Antibody Fv substitutions against a DUF7793 domain-containing protein

The starting design is an antibody Fv that sits on a largely loop-built surface of a DUF7793 domain-containing protein from Flavobacteriales. However plausible they look, all structures and binding effects here are predictions, not measurements.

Target: MQKNAYLENDFCEYWIDEYGVVHEIFKSTFRHLDLPVAKQIVADRLKVSAGVARPLYVELGKATKMDRAANRYLSTGPAMECLTATGILVRDQIEKLGANLYTGFFQPSVPTKFFTDKEKAMTWLRNYTQDALN

Starting design: VH: QVQLLQSGAELVRPGSSVKISCKASGYTFTGRRMHWVKQRPGQGLEWIGQINPKNGKTHYNGNFRDKATLTADKSSSTAYMHLSSLTSEDSAVYFCARFNLSRNAFDYWGQGTLVTVSA VL: DIQMTQSPASLSVSVGETVTITCRASENIKYSLIWYQQKQGKSPQLLVYAASRLEDGVPSRFSGSGSGTQYSLKINSLQSEDFGSYYCQHNNPRTTTFGAGTKLEIK

Co-folded model of the target and the binder:
């Protein structure tokens, strides 16, 4: 898989694949998503996206806690800039259920969907690339 | 190895038309958009328009909407630009350039086609 | 449409000098800024994308920077092969805008 515009911080790796999908992959050591971390992961995603609205693929890894303030920040306002859709890989159906309740409550401004299968996530996200939308 | 090979130089009269070709090789032609750019002698780059070879959809610079027509032939992996009603203002080098979606940039360019419009 | 103002229009410099070329956008373009190099009589070549990312094979003496409306291309320790013209560009999904260009000449 070709990795364009690769960027890494203490929490995540980012790149753009050959289809124009942004990958945001949390490191295996990552545990707790608080507001400062949420702000940094958005800032770095925006730098990678470089002003182009793209679908986002996320792997949360072993994250076990997300603060309410971080959830709110990631769901609205500047955190949704340069996104056309978000697909989030979760490890099992229990995480998918919890994630679906979260998105129903905060109602993100772009299509947001949780998956247990990476290839299904990628197939869905490719419908939201600039080539697909234009 | 990606290559964009353009047709040769054209010497034409005012009021006529010309069709420039850009043959792509080394990648899947229908997988990338193709752009066209004008450069008058000693001057800068001016965007003409783009075509999606997969479906033929185009977008044009408004200054070229009545001047240029972009087409693509999937079977020969060739993009075309037709320039109509030529005047001396159309004398320039014309480039095709491949769009890279992930870099949001033109990553490969043709060698250019010189068009000279002379009475 | 977004306007790109590139400066200077031309620059006369010697090998070994450091050069900075600037490009100003009429609105915030969020790092969506590209640089091309065009040597005399040749096609443009991609140099920098996403404001600061070097294309493969571009020497490290080139660097791009900036944010918002203001962007720069810097060439440290200029070499003889660096002379030519430089263009900034911004792309939208349906349109594209080039700066007017900067001609870099031997002093």
């Amino acid at each position: 898989m070709q990795k364009n515009a690769y960027l890494e911080n203490d929490f995540c790796e980012y790149w753009i694949d050959e289809y124009g999908v942004v990958h945001e992959i949390f490191k295996s050591t990552f545990r707790h998503l608080d507001l400062p971390v949420a702000k940094q992961i958005v800032a770095d995603r925006l730098k990678v996206s470089a002003g182009v609205a793209r679908p986002l693929y996320v792997e949360l890894g072993k994250a076990t806690k997300m603060d309410r303030a971080a959830n709110r920040y990631l769901s609205t306002g500047p955190a949704m800039e340069c996104l056309t859709a978000t697909g989030i890989l979760v490890r099992d159906q229990i995480e998918k259920l919890g994630a679906n309740l979260y998105t129903g409550f905060f109602q993100p401004s772009v299509p947001t969907k949780f998956f247990t299968d990476k290839e299904k996530a990628m197939t869905w996200l490719r419908n939201y690339t600039q080539d697909a939308l234009n | 190895q990606v290559q964009l090979l353009q047709s040769g130089a054209e010497l034409v009269r005012p009021g006529s038309s010309v069709k420039i070709s850009c043959k792509a090789s080394g990648y899947t032609f229908t997988g990338r958009r193709m752009h066209w750019v004008k450069q008058r002698p000693g001057q800068g780059l001016e965007w003409i328009g783009q075509i999606n070879p997969k479906n033929g959809k185009t977008h044009y610079n408004g200054n070229f909407r009545d001047k240029a027509t972009l087409t693509a032939d999937k079977s020969s992996s060739t993009a075309y630009m037709h320039l109509s009603s030529l005047t001396s203002e159309d004398s320039a080098v014309y480039f095709c350039a491949r769009f890279n979606l992930s870099r949001n940039a033109f990553d490969y360019w043709g060698q250019g086609t010189l068009v000279t419009v002379s009475a | 449409d977004i306007q790109m103002t590139q400066s200077p229009a031309s620059l006369s410099v010697s090998v070994g000098e450091t050069v900075t070329i600037t490009c100003r956008a009429s609105e915030n373009i969020k790092y969506s800024l590209i640089w091309y190099q065009q040597k005399q009589g040749k096609s443009p070549q991609l140099l920098v994308y996403a404001a600061s990312r070097l294309e493969d094979g571009v020497p490290s003496r080139f660097s791009g920077s900036g944010s918002g409306t203001q962007y720069s291309l810097k060439i440290n320790s200029l070499q003889s092969e660096d002379f030519g013209s430089y263009y900034c560009q911004h792309n939208n999904p349906r349109t594209t805008t080039f700066g007017a260009g900067t001609k870099l000449e031997i002093k």

H: and L: mark the binder's heavy and light chains, numbered sequentially rather than by an antibody scheme; unprefixed residues belong to the target. In CDR-H3, H:Leu101 through H:Asn104 meet Asn4, Asp17, Gly20, Val52, Arg54 and Asp131. H:Arg33 forms a salt bridge with Asp131, and H:Lys57 reaches the Asn134 backbone. L:Lys30 and L:Tyr31 lie against Lys47, Ala50 and Gly51, while L:Arg53 hydrogen-bonds to the backbone of Ala5 and Tyr6. Each mutant is made from, and compared with, the template, meaning the best design so far.

1. Predicted engagement of the target by the L:p.Ser32Glu + L:p.Arg94Gln mutant wanes sharply. In the template, L:Ser32 of CDR-L1 grazes Ala50, Gly51 and Val52, and L:Arg94 of CDR-L3 just reaches Asn134. The mutant cannot be placed reliably. A longer, charged side chain may fit poorly beside that nonpolar target loop, but either substitution could be responsible.

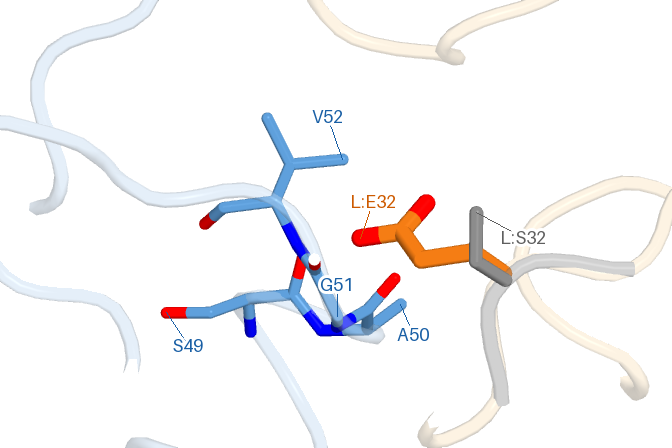
L:p.Ser32Glu laid onto the template's pose, with the old side chain gray, the new one orange and target Ser49 through Val52 blue. Each close-up shows one of several predicted models, with close polar atoms joined by dashes; the discussion ignores those that don't recur across predictions.

2. H:p.Arg33Asp is under evaluation, and the result is a looser predicted binder than the template. This CDR-H1 position trades its salt bridge with Asp131 for a negative charge close to the same carboxylate. Repulsion is the likely cost, and a new hydrogen bond from L:Tyr49 to the Ala5 backbone does not make up for it.

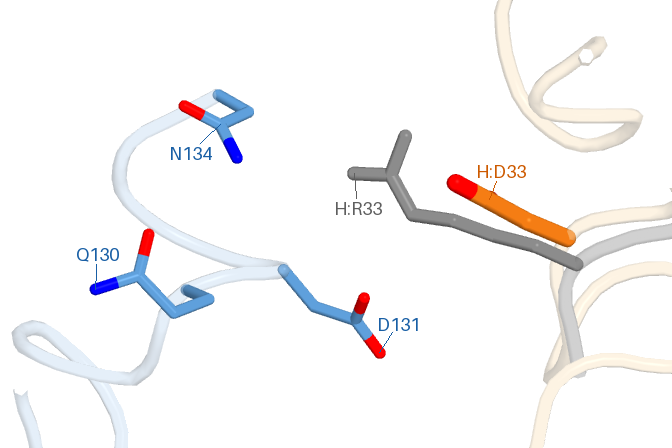
H:p.Arg33Asp with target Gln130, Asp131 and Asn134.

3. Regarding the target, L:p.Tyr31Val + L:p.Ser32Pro is modelled as a far worse binder than the template. L:Tyr31 originally rests against Lys47 and Ala50, and the mutant has no dependable pose for comparison. Valine offers much less surface than the aromatic ring, and proline restricts the backbone, so either could unsettle CDR-L1.

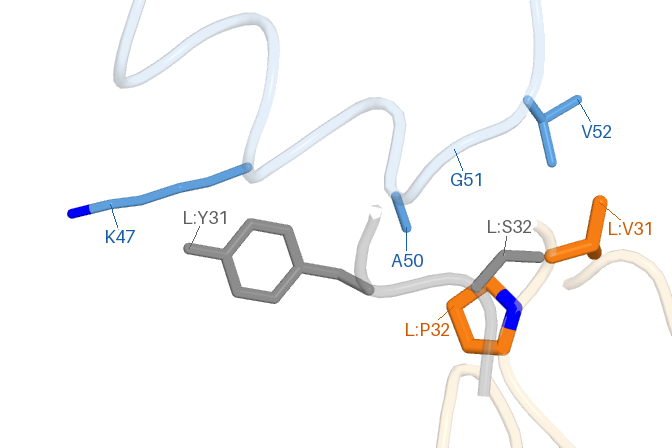
L:p.Tyr31Val + L:p.Ser32Pro with target Lys47, Ala50, Gly51 and Val52.

4. Checking L:p.Pro93Tyr in silico, it looks like a wash. The CDR-L3 proline only brushes Gln130 and Asn134. Tyrosine lies against both and against Asp131, hydrogen-bonding to that aspartate's backbone and side chain, while L:Arg94 gains a bond to Asn134. The richer contacts bring no evident benefit, perhaps because burying polar groups costs their bonds to water. The starting design remains the template.

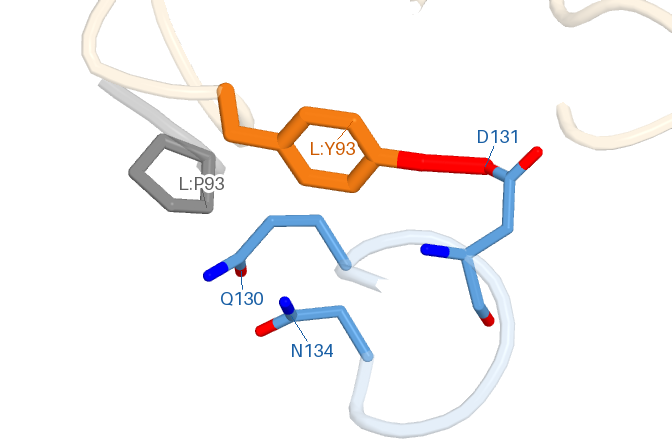
L:p.Pro93Tyr with target Gln130, Asp131 and Asn134.

5. With L:p.Ser32Glu + L:p.Tyr49Leu, computed engagement of the target falls steeply. Framework residue L:Tyr49 has only a marginal contact with Ala5 beforehand, and no trustworthy pose emerges afterward. Glutamate at L:32 is shared with mutant 1, which makes it the likelier cause, although it is not tested alone.

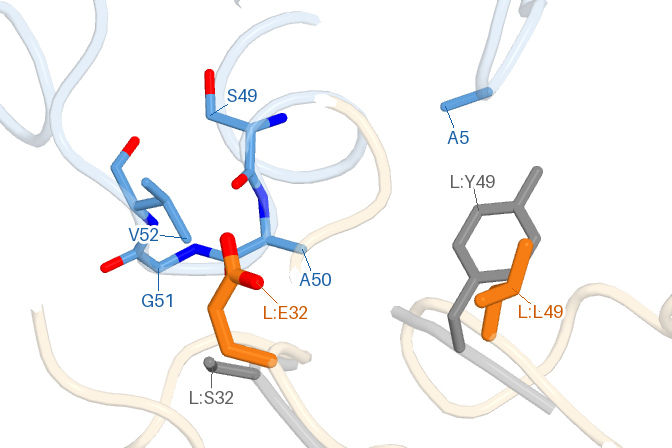
L:p.Ser32Glu + L:p.Tyr49Leu laid onto the template's pose, with target Ala5 and Ser49 through Val52.

6. The substitution evaluated is L:p.Ser52Asp, and it gives a tighter predicted binder than the template. Serine at this CDR-L2 position has no consistent target partner, whereas aspartate forms a salt bridge with Lys47 on a target helix. The new charge pair apparently outweighs the loss of the bond from L:Arg53 to the Ala5 backbone. This mutant becomes the template.

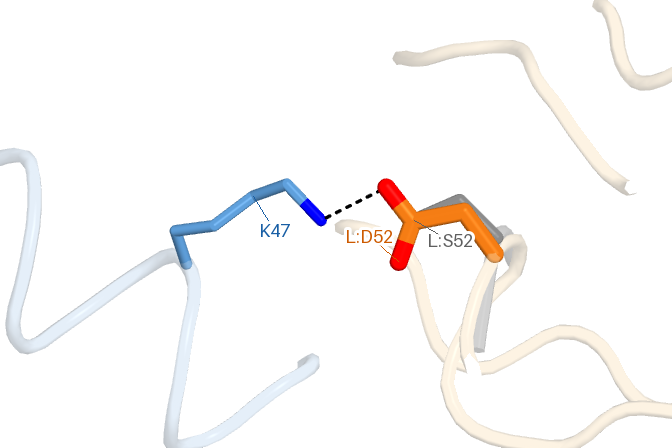
L:p.Ser52Asp with target Lys47.

7. Against the target, L:p.Lys30Met is predicted to be about as good a binder as the template. Both residues make the same backbone-to-backbone hydrogen bond with Gly51, and L:Pro93 now leans on Gln130. A main-chain bond does not need lysine's charge, which may explain why a similarly long, neutral side chain is tolerated. The template keeps lysine.

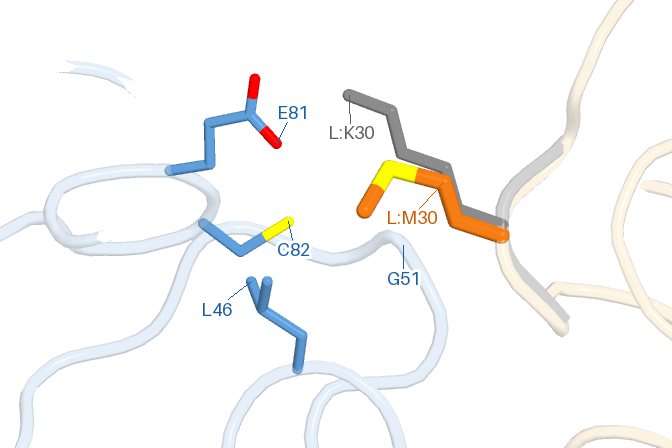
L:p.Lys30Met with target Leu46, Gly51, Glu81 and Cys82.

8. Checked in silico, H:p.Ser102Tyr + L:p.Pro93Tyr looks like a downgrade. H:Ser102 sits against Asn4, bonds to the backbones of Asp17 and Gly20, and holds Arg54 through its own backbone. Tyrosine spreads over Asn4, Ile16 and Glu18, replacing those bonds with one to the Glu18 backbone. L:Tyr93 again meets Gln130 and Asp131. Other contacts appear, but H:Arg103 loses its bond to Asn4 and L:Lys30 its bond to Gly51. Since L:Tyr93 is neutral in mutant 4, disturbance of CDR-H3 seems the likelier explanation.

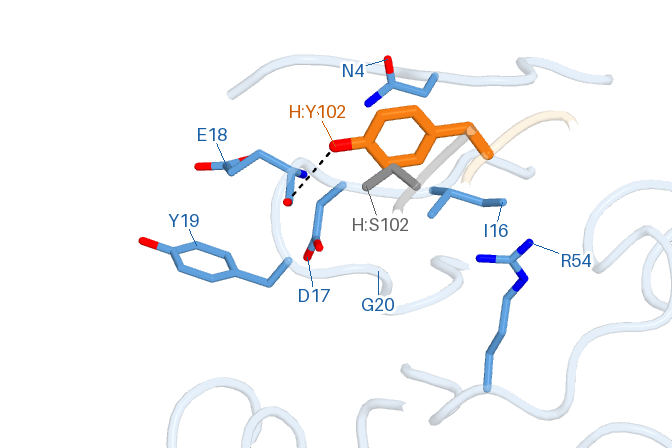
H:p.Ser102Tyr with target Asn4, Ile16 through Gly20, and Arg54.

9. Modelled engagement by the H:p.Ser102Thr + L:p.Ser32Tyr mutant weakens greatly. Its position on the target is too uncertain to read contacts from. Threonine keeps a hydroxyl but adds a methyl group amid serine's hydrogen bonds, while tyrosine puts a large ring where L:Ser32 skims Ala50 and Gly51. Crowding at either site is plausible.

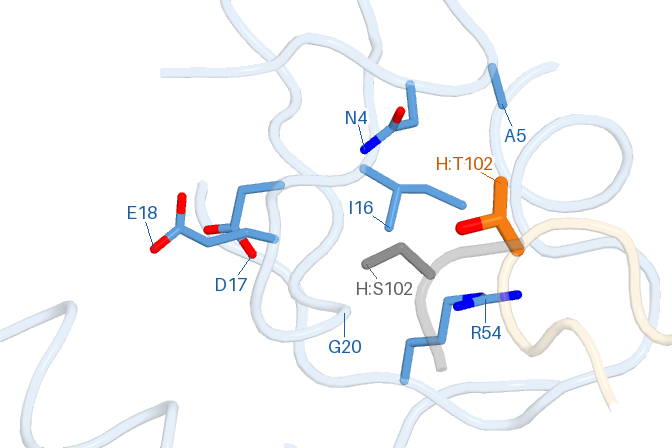
H:p.Ser102Thr with target Asn4, Asp17, Gly20 and Arg54.

10. Here H:p.Ser102Asn is evaluated alone, and the result is a much looser predicted binder than the template. Asparagine keeps the bonds to Asp17 and Arg54 and adds others to Asn4 and the Ile16 backbone. However, the Gly20 bond disappears, as does the bond from H:Arg103 to Asn4. The amide may compete with its neighbor for Asn4, upsetting a polar network that serine suits.

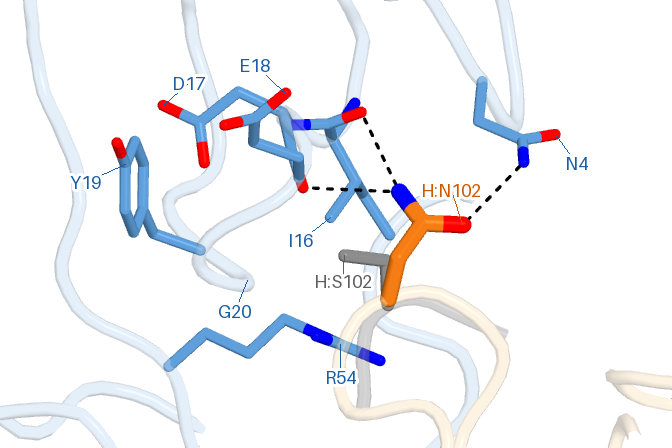
H:p.Ser102Asn with target Asn4, Ile16, Asp17, Gly20 and Arg54.

11. Regarding the target, H:p.Leu101Ile + L:p.Pro93Thr is a better computed binder than the template. Isoleucine retains leucine's backbone bond to Arg54 and its packing against Asp131, but gives up Gly20. L:Thr93 turns proline's glancing contact into a hydrogen bond with Gln130. The new hydroxyl, the altered branching in CDR-H3, or both could account for the gain. Both substitutions enter the template.

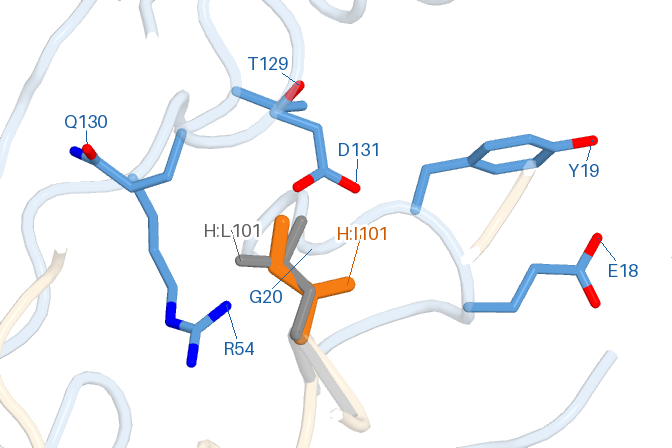
H:p.Leu101Ile with target Gly20, Arg54, Gln130 and Asp131.

12. An in silico check of H:p.Ile101Ser + L:p.Ser32Gln points to a major downgrade. H:Ser101 keeps the Arg54 bond and hydrogen-bonds to Asp131 instead of packing there. L:Gln32 presses against Gly51 and Val52 and bonds to the Gly51 backbone. Further hydrogen bonds form elsewhere, yet packing is lost between L:Lys30 and Gly51, L:Tyr31 and Lys47, and H:Ser102 and Asn4. Glutamine may be displacing its CDR-L1 neighbors, though the polar swap at H:101 could also contribute.

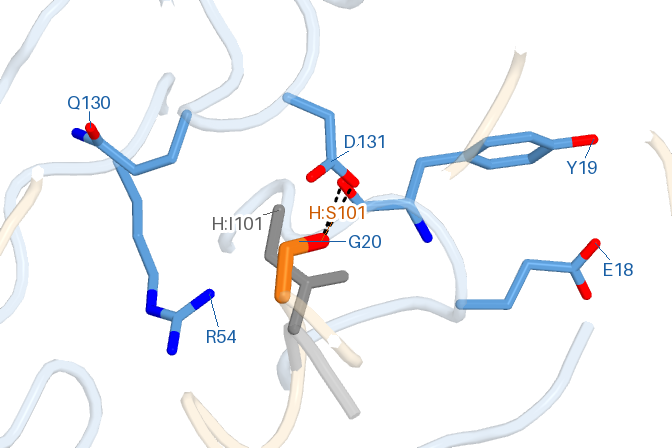
H:p.Ile101Ser with target Gly20, Arg54, Gln130 and Asp131.

13. Predicted engagement of the target by L:p.Ser32Gly + L:p.Glu55Ala intensifies. Glycine, like serine, only grazes Ala50, and L:55 in CDR-L2 has no stable target contact before or after, so the contacts do not explain the gain. Glycine might let CDR-L1 settle more easily, or removing a negative charge might help at a distance. The pair is carried forward in the template.

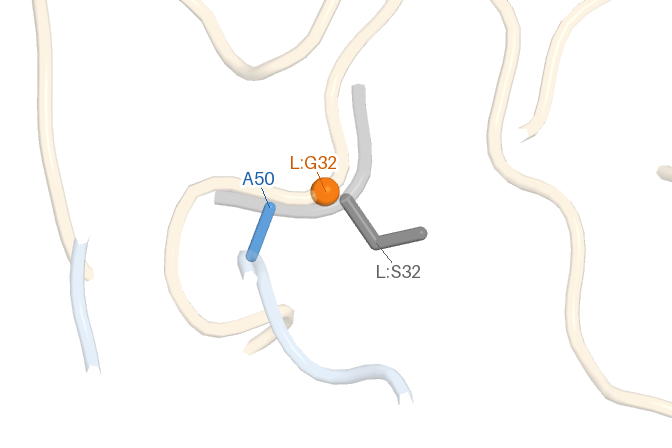
L:p.Ser32Gly with target Ala50.

14. L:p.Thr93Phe is under evaluation, and the mutant is expected to bind about as tightly as the template. In the current template, threonine rests on Asn134; phenylalanine covers Gln130 as well. H:Arg33 and L:Arg53 gain bonds to the target backbone, while L:Tyr49 loses its packing against Ala5. As in mutant 4, there seems to be room for a ring but little reward, and threonine stays.

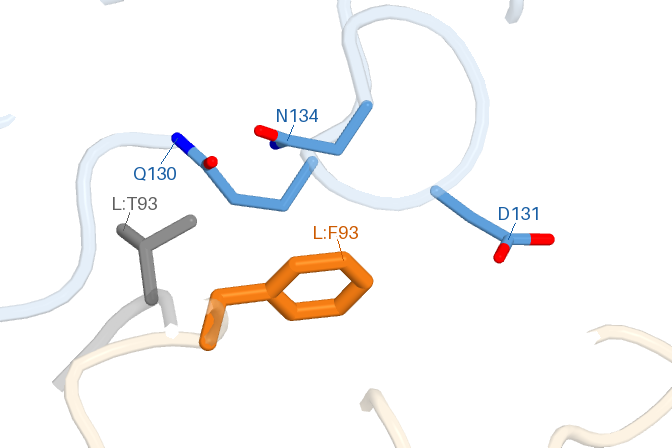
L:p.Thr93Phe with target Gln130, Asp131 and Asn134.

15. Toward the target, H:p.Ile101Ala + L:p.Arg53Asn is modelled as roughly as good a binder as the template. Alanine keeps the backbone bond to Arg54 but no longer packs against Asp131, and the H:Arg33 salt bridge goes too. L:Asn53 still touches Ala5, losing arginine's bond to the Tyr6 backbone but also its positive charge near Lys47. Reduced repulsion and a regained bond from H:Ser102 to Gly20 may balance the losses. Neither substitution is kept.

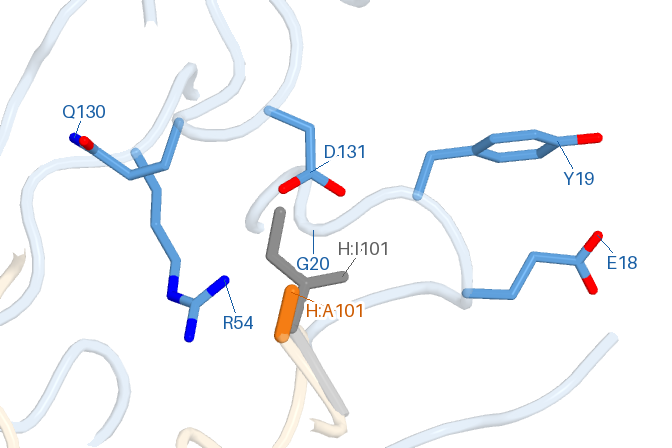
H:p.Ile101Ala with target Gly20, Arg54, Gln130 and Asp131.

16. Checked in silico, H:p.Gly31Ser + H:p.Ser102Gln comes out about even. H:31 in CDR-H1 loses its faint contact with Asp131. H:Gln102 extends along Asn4, Ile16, Asp17 and Glu18, bonding to the backbone of Ile16 instead of Asp17. This broader contact may offset the packing H:Ile101 loses at Asp131 and the hold L:Tyr49 loses on Ala5. Size alone therefore does not seem to govern H:102. The template is unchanged.

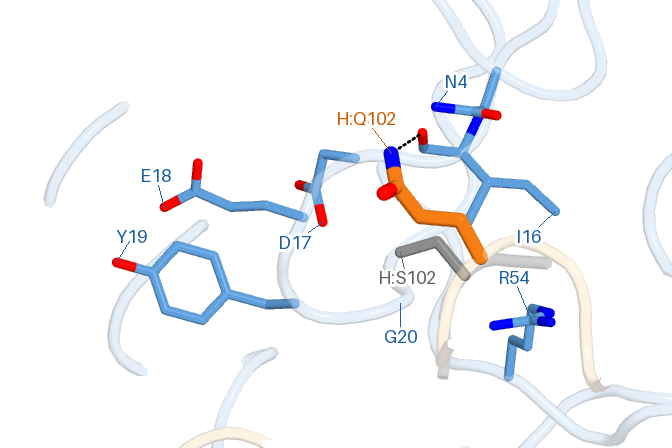
H:p.Ser102Gln with target Asn4, Ile16, Asp17 and Glu18.

17. For H:p.Ile101Leu + L:p.Lys30Asn, computed engagement of the target drops heavily. Leucine retains the Arg54 and Asp131 contacts and recovers Gly20. L:Asn30 keeps the main-chain bond to Gly51 but stops packing against it, and L:Tyr49 no longer rests on Ala5. These modest changes do not readily explain so large a loss, and the two substitutions cannot be separated. Neither is adopted.

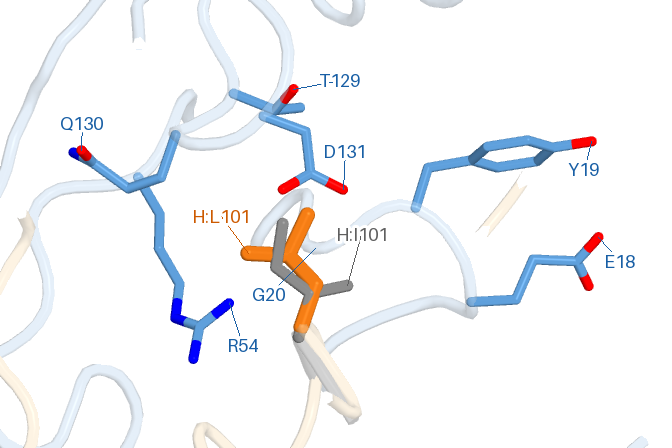
H:p.Ile101Leu with target Gly20, Arg54, Gln130 and Asp131.

The best design overall is mutant 13, predicted to bind far better than the start, with a confidently modelled interface. It carries H:p.Leu101Ile + L:p.Ser32Gly + L:p.Ser52Asp + L:p.Glu55Ala + L:p.Pro93Thr.

Final design: VH: QVQLLQSGAELVRPGSSVKISCKASGYTFTGRRMHWVKQRPGQGLEWIGQINPKNGKTHYNGNFRDKATLTADKSSSTAYMHLSSLTSEDSAVYFCARFNISRNAFDYWGQGTLVTVSA VL: DIQMTQSPASLSVSVGETVTITCRASENIKYGLIWYQQKQGKSPQLLVYAADRLADGVPSRFSGSGSGTQYSLKINSLQSEDFGSYYCQHNNTRTTTFGAGTKLEIK

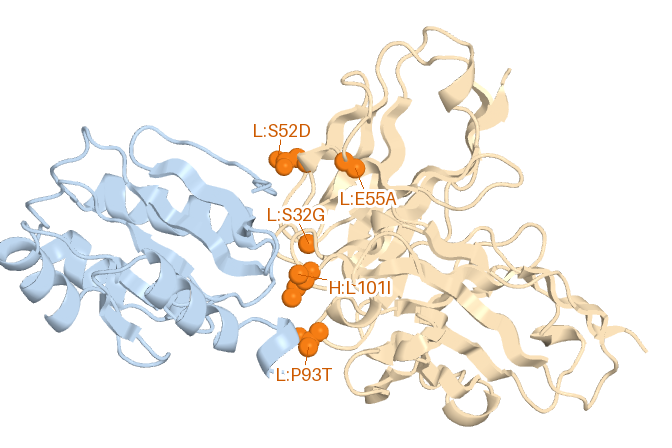
The whole final complex, with the target pale blue, the binder pale orange and side chains that differ from the start as orange spheres.

For this target, the predictions favor complementary charges: aspartate at L:52 opposite Lys47, the only gain traced to a single substitution, and arginine rather than an acid at H:33 opposite Asp131.

They also favor an undisturbed CDR-H3. H:101 holds Arg54 through its backbone with every side chain tried; isoleucine is the best-supported choice and alanine appears tolerable, though both come from paired changes. Serine suits H:102 beside Asn4 and Asp17, with H:Arg103 bonding to Asn4 and H:Asn104 resting on Val52. Glutamine appears acceptable at H:102, asparagine is strongly disfavored, and tyrosine and threonine are suspect.

On the light chain, the favored arrangement keeps L:Lys30 (or methionine) at Gly51, the L:Tyr31 ring against Lys47 and Ala50, and L:Tyr49 and L:Arg53 by Ala5. L:32 is best left as glycine or serine, since every mutant with something larger there fares far worse, albeit always alongside another substitution. Alanine at L:55 and threonine at L:93 belong to favorable pairs, while aromatic rings at L:93 add no clear benefit. Above all, the predictions argue against crowding the Ala50 to Val52 loop, placing negative charge beside Asp131, and assuming that extra contacts mean tighter binding.